# Minibinder design against a Nocardia CGNR zinc finger domain-containing protein

Target sequence: MTMEGRPEPVQQLVAFINTRHCPDGDDVLADGRAPGWLATWLGRDDAELSVEPDALLALRNLREGMRELAAANNGQQSDTDVIQGAATVLASAPVILQLGDNQQGPHLVADSAADPARHAVAAVAQSYLTVRASGDWARVKSCAAADCRWVYFDTSRNRSRRWCDMTNCGNRAKNRTWRERVRSGEHAD

Starting binder, 63 residues: NLEKFKKTLKYFKYAVKKVEKVLKKMEEGDADKDSYYEVFNYLQHIEYFFNRLIYLAQEELKQ

Folding the sequences together gives this model.
Amino acid sequence: MTMEGRPEPVQQLVAFINTRHCPDGDDVLADGRAPGWLATWLGRDDAELSVEPDALLALRNLREGMRELAAANNGQQSDTDVIQGAATVLASAPVILQLGDNQQGPHLVADSAADPARHAVAAVAQSYLTVRASGDWARVKSCAAADCRWVYFDTSRNRSRRWCDMTNCGNRAKNRTWRERVRSGEHAD
Amino acid sequence: NLEKFKKTLKYFKYAVKKVEKVLKKMEEGDADKDSYYEVFNYLQHIEYFFNRLIYLAQEELKQ
């Protein structure tokens, strides 16, 4: 039996973090798109899914803390207040370990799965723990270009990829560093 | 509005071009593991901007 339609844990986690496009401030979790996006991402078919504004804020805080953890994987300084914001959301949303059966192994579920926000927090927690257990977490990175911060999966052999797109983001970051060295009187070489 | 739509379309087209570029390299026998994962990362961009295009079009129809 195949498990159709289930997102791969890295893809599920990365898609959640990338609900904000930092260069232009577009945020799927901050406007009328949020209920539909969450329903699709969670695999729910609630006809009129609704999420309270403070629950959406909590989900955005969780997202940004996870982005900060991904930035740390890319050698960037982390804002510990932002990371603590995510930890607070996780601590406020208990999960229950279910042993599963022979077809599905152990997995985490929300303490109140009917609540879409609690379901979303549990899905992030499950995806995160699965990605860490597989050893892949260190490859989940936020783009090193300060004006980008898109989260991507670094599959390079030595885990050294620093930008989501070398041609665009990589060149902009290198050109900024070179210009700053020239302005300060240092040679770029 | 229309400017947001056009800017979103530019992001989408860029991601598609990047996928095409990587696929061309794979056809020429230059593909490696990094090339395949590059396609995956750009598919994430394509999905994001495609859904934004749908959203913006739907908002125009509601006006």

All structures and binding outcomes here are computational estimates, and none has been measured.

## 1. Tyr42→Phe and Tyr48→Lys

This pair of substitutions in the binder's second helix comes out behind the starting design in the prediction. Phe42 gives up tyrosine's hydrogen bond to target Asp165 and rests on Met166. Tyr48 lies against the target's Thr19, His21, Val28 and Trp150 and hydrogen-bonds to Asp26. Lysine pairs with Asp26 and bonds to the Thr19 backbone, but keeps only the Trp150 packing. The lost ring may matter, though the two effects cannot be separated here.

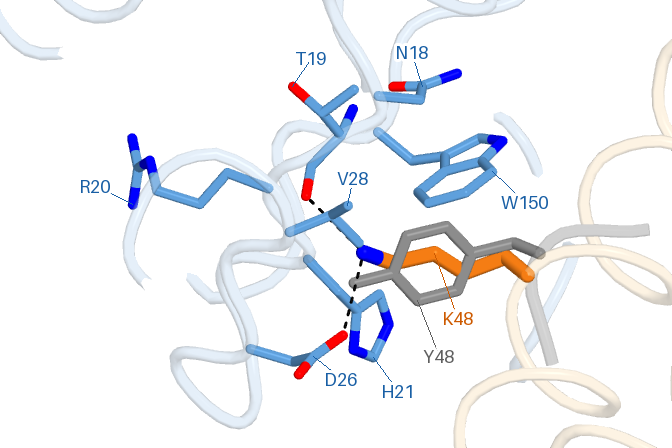
Tyr48→Lys near target Thr19, His21, Asp26, Val28 and Trp150, with the old side chain gray, the new one orange and target residues blue. Only one of the repeated predictions is pictured each time, with dashes for its possible hydrogen bonds; the discussion ignores those that don't recur across predictions.

## 2. Gln44→Ile and Tyr55→Gln

The calculation disfavors these substitutions, so the starting design remains the current lead. Gln44 packs against target Val14, whereas the shorter, branched isoleucine only grazes Gln11. Gln55 largely loses tyrosine's contact with target Arg33, and binder Glu38 loses its salt bridge to target Arg161.

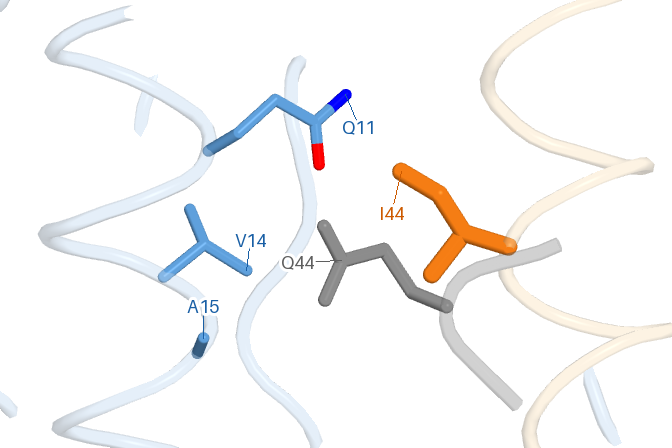
Gln44→Ile beside target Gln11, Val14 and Ala15.

## 3. Tyr48→Asn

On its own, this substitution is predicted to weaken binding. Asparagine bonds to the backbone of target Asn18 and still meets Trp150, but no longer engages Thr19, His21, Val28 or Asp26. A small amide apparently cannot span the patch that tyrosine covers.

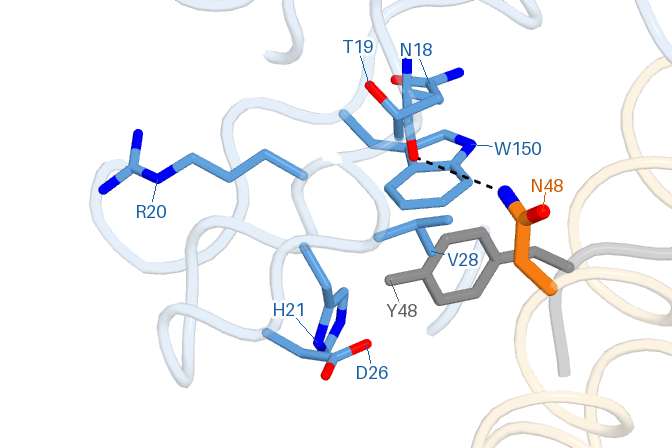
Tyr48→Asn with target Asn18, Thr19, His21, Asp26, Val28 and Trp150.

## 4. Tyr37→His and Asn41→Arg

The result is a predicted loss. His37 sits more closely on target Thr155 than tyrosine does. Arg41, however, gives up asparagine's packing on target Tyr152 and its bond to the Phe153 backbone, and brings a positive charge close to Arg161. Repulsion may contribute, especially as binder Glu38 also loses its salt bridge to that arginine.

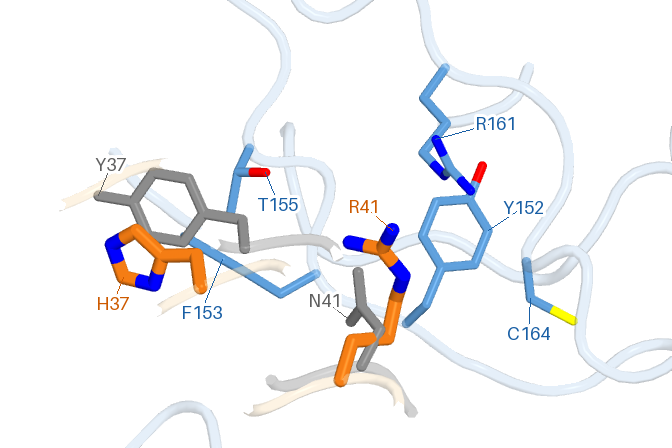
Asn41→Arg and Tyr37→His near target Tyr152, Phe153, Thr155 and Arg161.

## 5. Tyr42→Glu

This substitution is predicted to be harmless but no improvement, and it is not kept. Glutamate loses both the hydrogen bond and the packing with target Asp165 and only brushes Cys164, while binder Tyr48 adds contact with target Asn18. Tyr42's bond thus seems dispensable, which points to position 48 as the likelier problem in step 1.

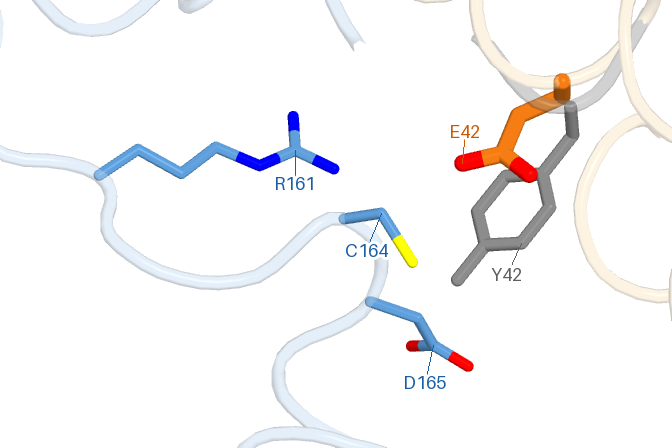
Tyr42→Glu beside target Arg161, Cys164 and Asp165.

## 6. Tyr11→Ile

Isoleucine at this first-helix position comes out ahead in the prediction and becomes part of the current lead. The side chain trades contact with target His21 for packing on Thr167. Elsewhere, binder Tyr14 gains contact with target Met166, and binder Asp34 forms a salt bridge with target Arg139. The smaller residue may let the binder settle differently against the target.

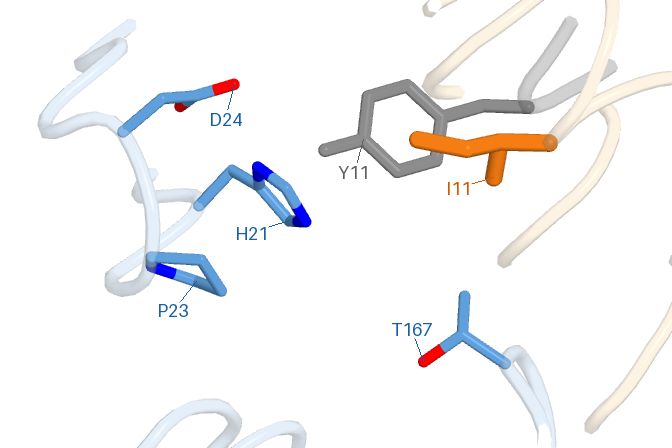
Tyr11→Ile with target His21, Pro23, Asp24 and Thr167.

## 7. Lys33→Arg and Tyr37→Met

Together these are predicted to strengthen binding, and both are carried forward. Binder Lys33 pairs with target Asp136, while arginine's broader charged group also reaches Glu8, despite lying near the positive Arg139. In the design from step 6, Tyr37 bonds to and packs on target Glu8 and rests on Val10 and Phe153. Methionine keeps the latter two, nonpolar contacts. It may leave Glu8 free for the arginine, but neither substitution is tested alone.

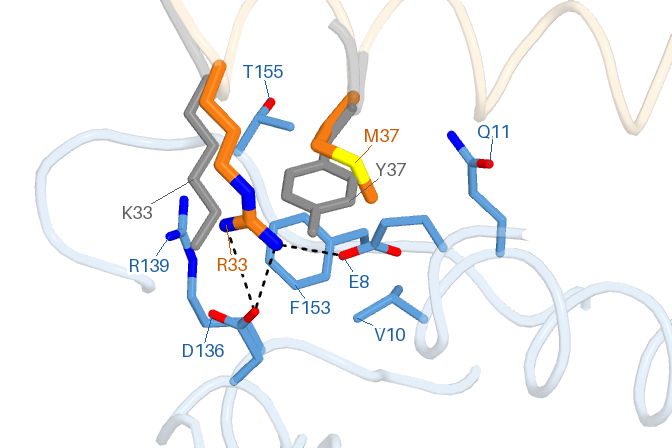
Tyr37→Met and Lys33→Arg among target Glu8, Val10, Asp136, Arg139 and Phe153.

## 8. Tyr48→Ile

Against the current lead, this is a predicted loss. Isoleucine retains only the packing on target Trp150, dropping Thr19, His21 and Val28 along with the hydrogen bonds to His21 and Asp26. New bonds from binder Tyr42 and His45 do not compensate. Hydrophobicity alone seems insufficient where tyrosine offers both a broad ring and a polar tip.

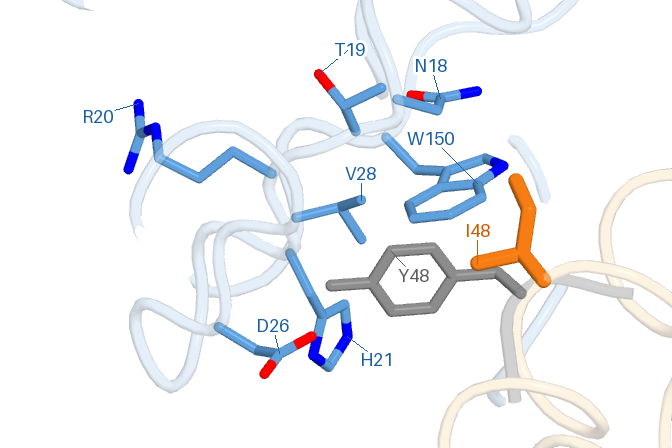
Tyr48→Ile near target Thr19, His21, Asp26, Val28 and Trp150.

## 9. Arg52→Ile

The calculation strongly disfavors this substitution. Arg52 forms salt bridges with target Asp24 and Asp26, whereas isoleucine makes no lasting contact. Binder Tyr48, a helical turn away, also loses its Thr19 packing and its bond to the Asp26 side chain. The long, positive arginine probably anchors this stretch of helix to the acidic loop.

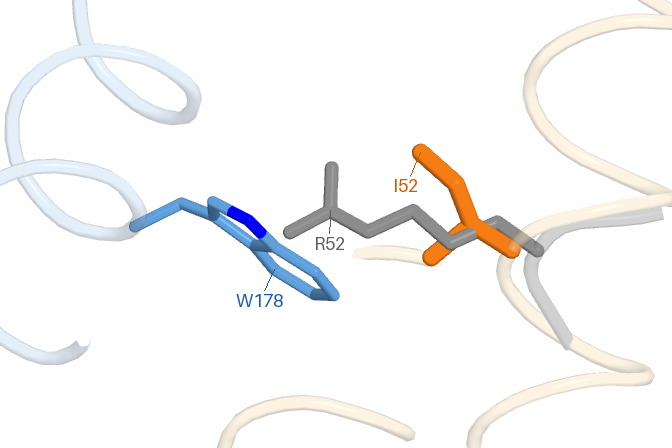
Arg52→Ile with target Trp178, the old binder laid onto the new pose.

## 10. Met37→Glu and Asn41→Arg

This variant falls far behind in the prediction. Glu37 leaves the target's nonpolar Val10 and Phe153 for Thr155. Arg41 packs on target Tyr152 and Arg161, but again puts like charges together and forfeits the Phe153 backbone bond. Binder Arg33 also loses its salt bridges to target Glu8 and Asp136. Either substitution, or both, could be responsible.

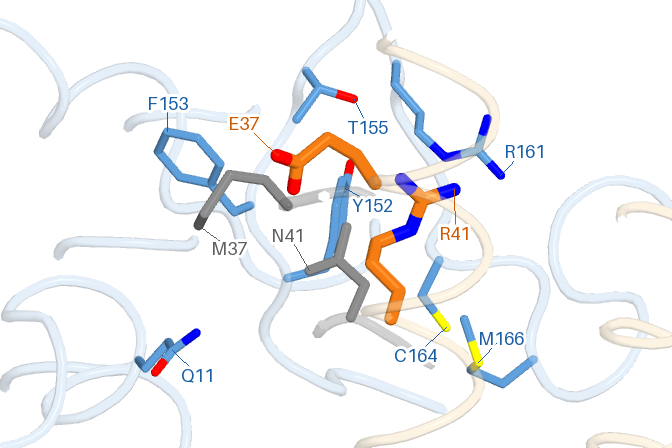
Asn41→Arg and Met37→Glu near target Tyr152, Phe153, Thr155 and Arg161.

## 11. Glu38→Phe and Tyr55→Leu

A large predicted loss follows from this pair. Glu38 hydrogen-bonds to target Thr155 and pairs with Arg161, and phenylalanine, which can do neither, hardly meets them. Leu55 makes only slight contact with target Arg33, and binder Asp34 loses its salt bridge to target Arg139. The missing charge pairs are a plausible cause, though position 55 may share the blame.

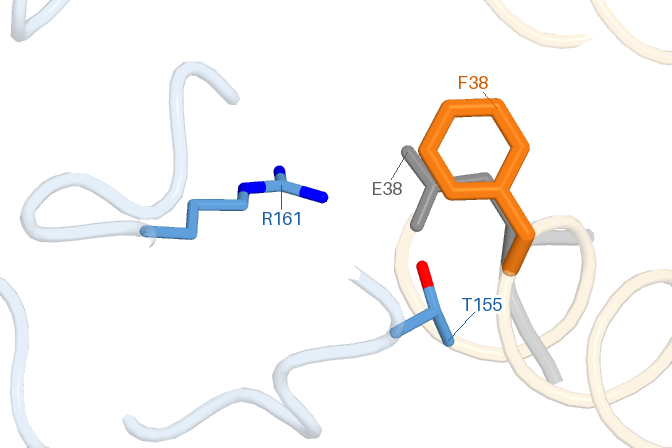
Glu38→Phe beside target Thr155 and Arg161.

## 12. Phe49→Leu and Tyr55→Met

These substitutions are predicted to be harmful. Leu49 fails to keep phenylalanine's contact with target His21, and Met55 leaves target Arg33 and only skims Asp26. Binder Tyr48 also loses its Thr19 packing and its bonds to the target backbone, suggesting that one or both rings help hold it in place.

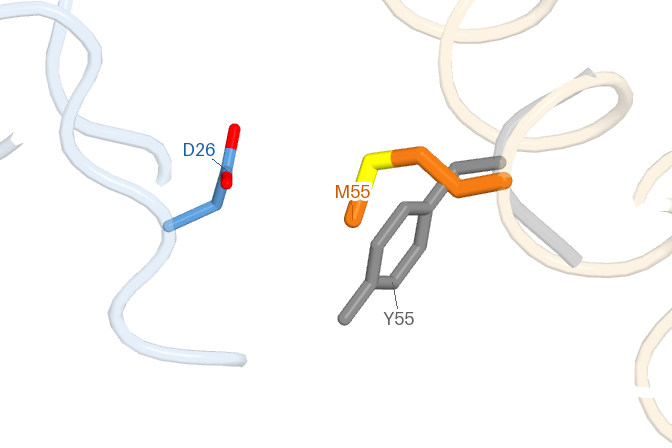
Tyr55→Met with target Asp26, the old binder laid onto the new pose.

## 13. Ile11→Leu and Arg33→Asn

The pair comes out behind in the prediction. Leu11 only grazes target His21 and Thr167. Asn33, short and neutral, loses the salt bridges to target Glu8 and Asp136, and its binder neighbors Asp34 and Met37 let go of target Arg139 and Val10, respectively. The thinning of this charged cluster is a likely, though not isolated, cause.

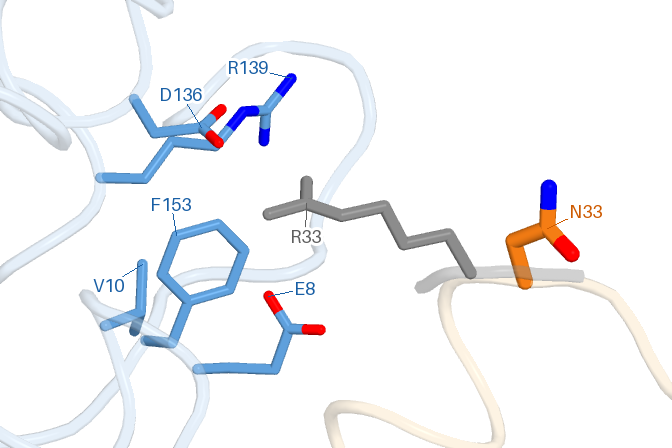
Arg33→Asn near target Glu8, Val10, Asp136, Arg139 and Phe153.

## 14. Phe40→Leu and His45→Lys

The calculation favors this pair, and the variant becomes the current lead. Leu40 packs on target Gln11 as phenylalanine does, and Lys45 keeps histidine's contact with Trp150 but not with Met166. Binder Tyr14 shifts from target Met166 to bond with and pack on Asp165, and binder Met37 adds target Glu8. Meanwhile, binder Ile11 and Tyr42 lose target Thr167 and Met166, respectively. These mixed changes do not clearly explain the gain.

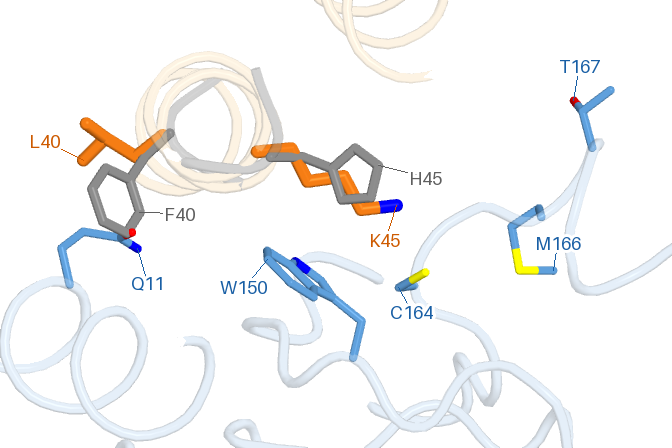
His45→Lys and Phe40→Leu with target Gln11, Trp150 and Met166.

## 15. Tyr14→Arg and Tyr48→Lys

These substitutions are predicted to weaken binding greatly. The variant has no reliably modelled placement on the target, so its contacts cannot be interpreted. It removes Tyr14 from target Asp165 and Asn168, and Tyr48 from the patch around His21 and Trp150. The result fits the earlier losses at position 48, but leaves Tyr14's own contribution unknown.

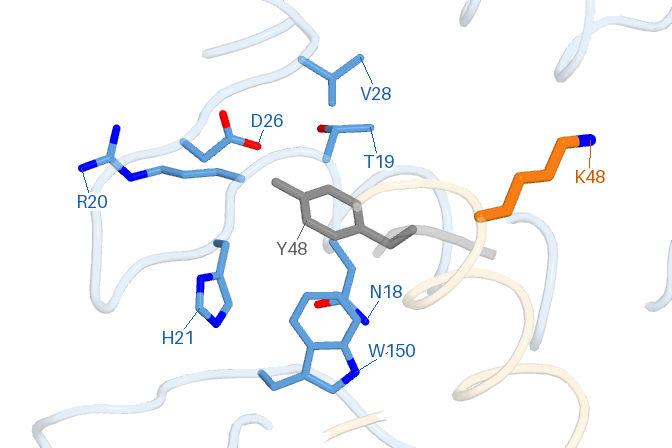
Tyr48→Lys near target Thr19, His21, Asp26 and Trp150, the variant laid onto the earlier design's pose.

## 16. Leu40→Asn and Lys45→Leu

This pair is disfavored by the calculation and is not kept. Asn40 scarcely reaches target Gln11, while Leu45 packs on both Trp150 and Met166. Binder Lys18 and Tyr42 lose their polar links to target Asp165, and binder Gln44 its bond to target Asn18. The added nonpolar packing appears not to offset these losses.

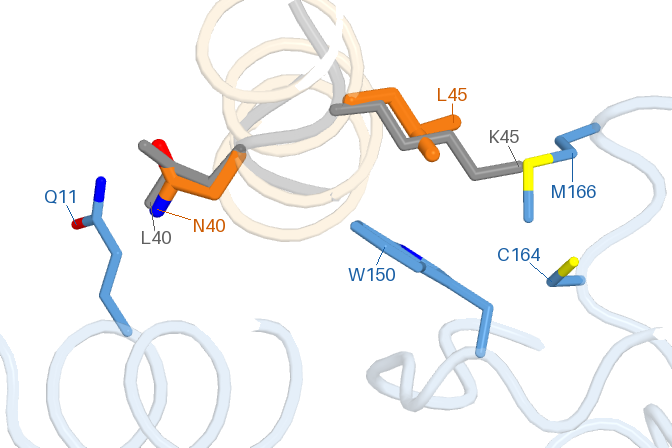
Lys45→Leu and Leu40→Asn with target Gln11, Trp150 and Met166.

## The final design

The best design is the one from step 14, carrying Tyr11→Ile, Lys33→Arg, Tyr37→Met, Phe40→Leu and His45→Lys. It comes out far ahead of the start in the prediction, with a confidently modelled interface.

Final sequence: NLEKFKKTLKIFKYAVKKVEKVLKKMEEGDADRDSYMEVLNYLQKIEYFFNRLIYLAQEELKQ

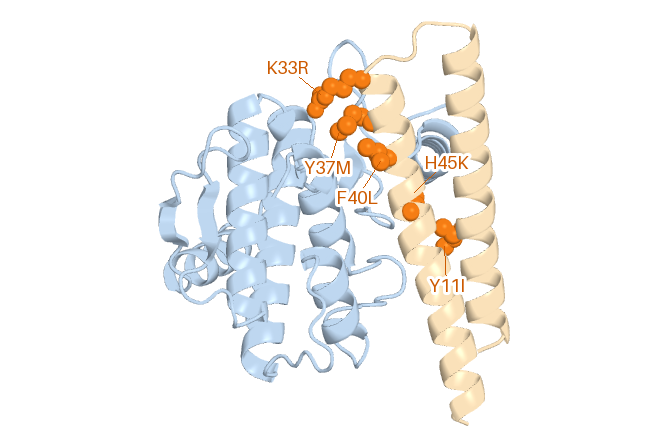
The final complex, with the target pale blue, the binder pale orange and the side chains that differ from the start as orange spheres.

## What the predictions favor for this target

The clearest preferences lie in the binder's second helix. Position 52 favors a long, positive arginine facing target Asp24 and Asp26. Position 48 favors tyrosine, whose ring covers target Thr19, His21, Val28 and Trp150 while it hydrogen-bonds to the same loop. Isoleucine at either position, or asparagine at 48, is predicted to be harmful even alone.

Evidence for the rest of that helix comes mostly from paired substitutions. It favors Arg33 toward target Glu8 and Asp136, nonpolar Met37 on Val10 and Phe153, acidic Glu38 toward Thr155 and Arg161, and small, neutral Asn41 at the Phe153 backbone. Leu40 and Lys45 are favored together, against target Gln11 and Trp150. Gln44 and the rings of Phe49 and Tyr55 are best retained, while position 42 tolerates glutamate.

In the first helix, the calculation prefers isoleucine to tyrosine at position 11, although its target contact does not persist. Tyr14 and Lys18 engage target Asp165, but neither is tested alone.

Overall, the predictions argue against placing a positive charge at position 41 beside target Arg161, putting an acid at position 37, or trading the charges at positions 33, 38 and 52 for neutral side chains.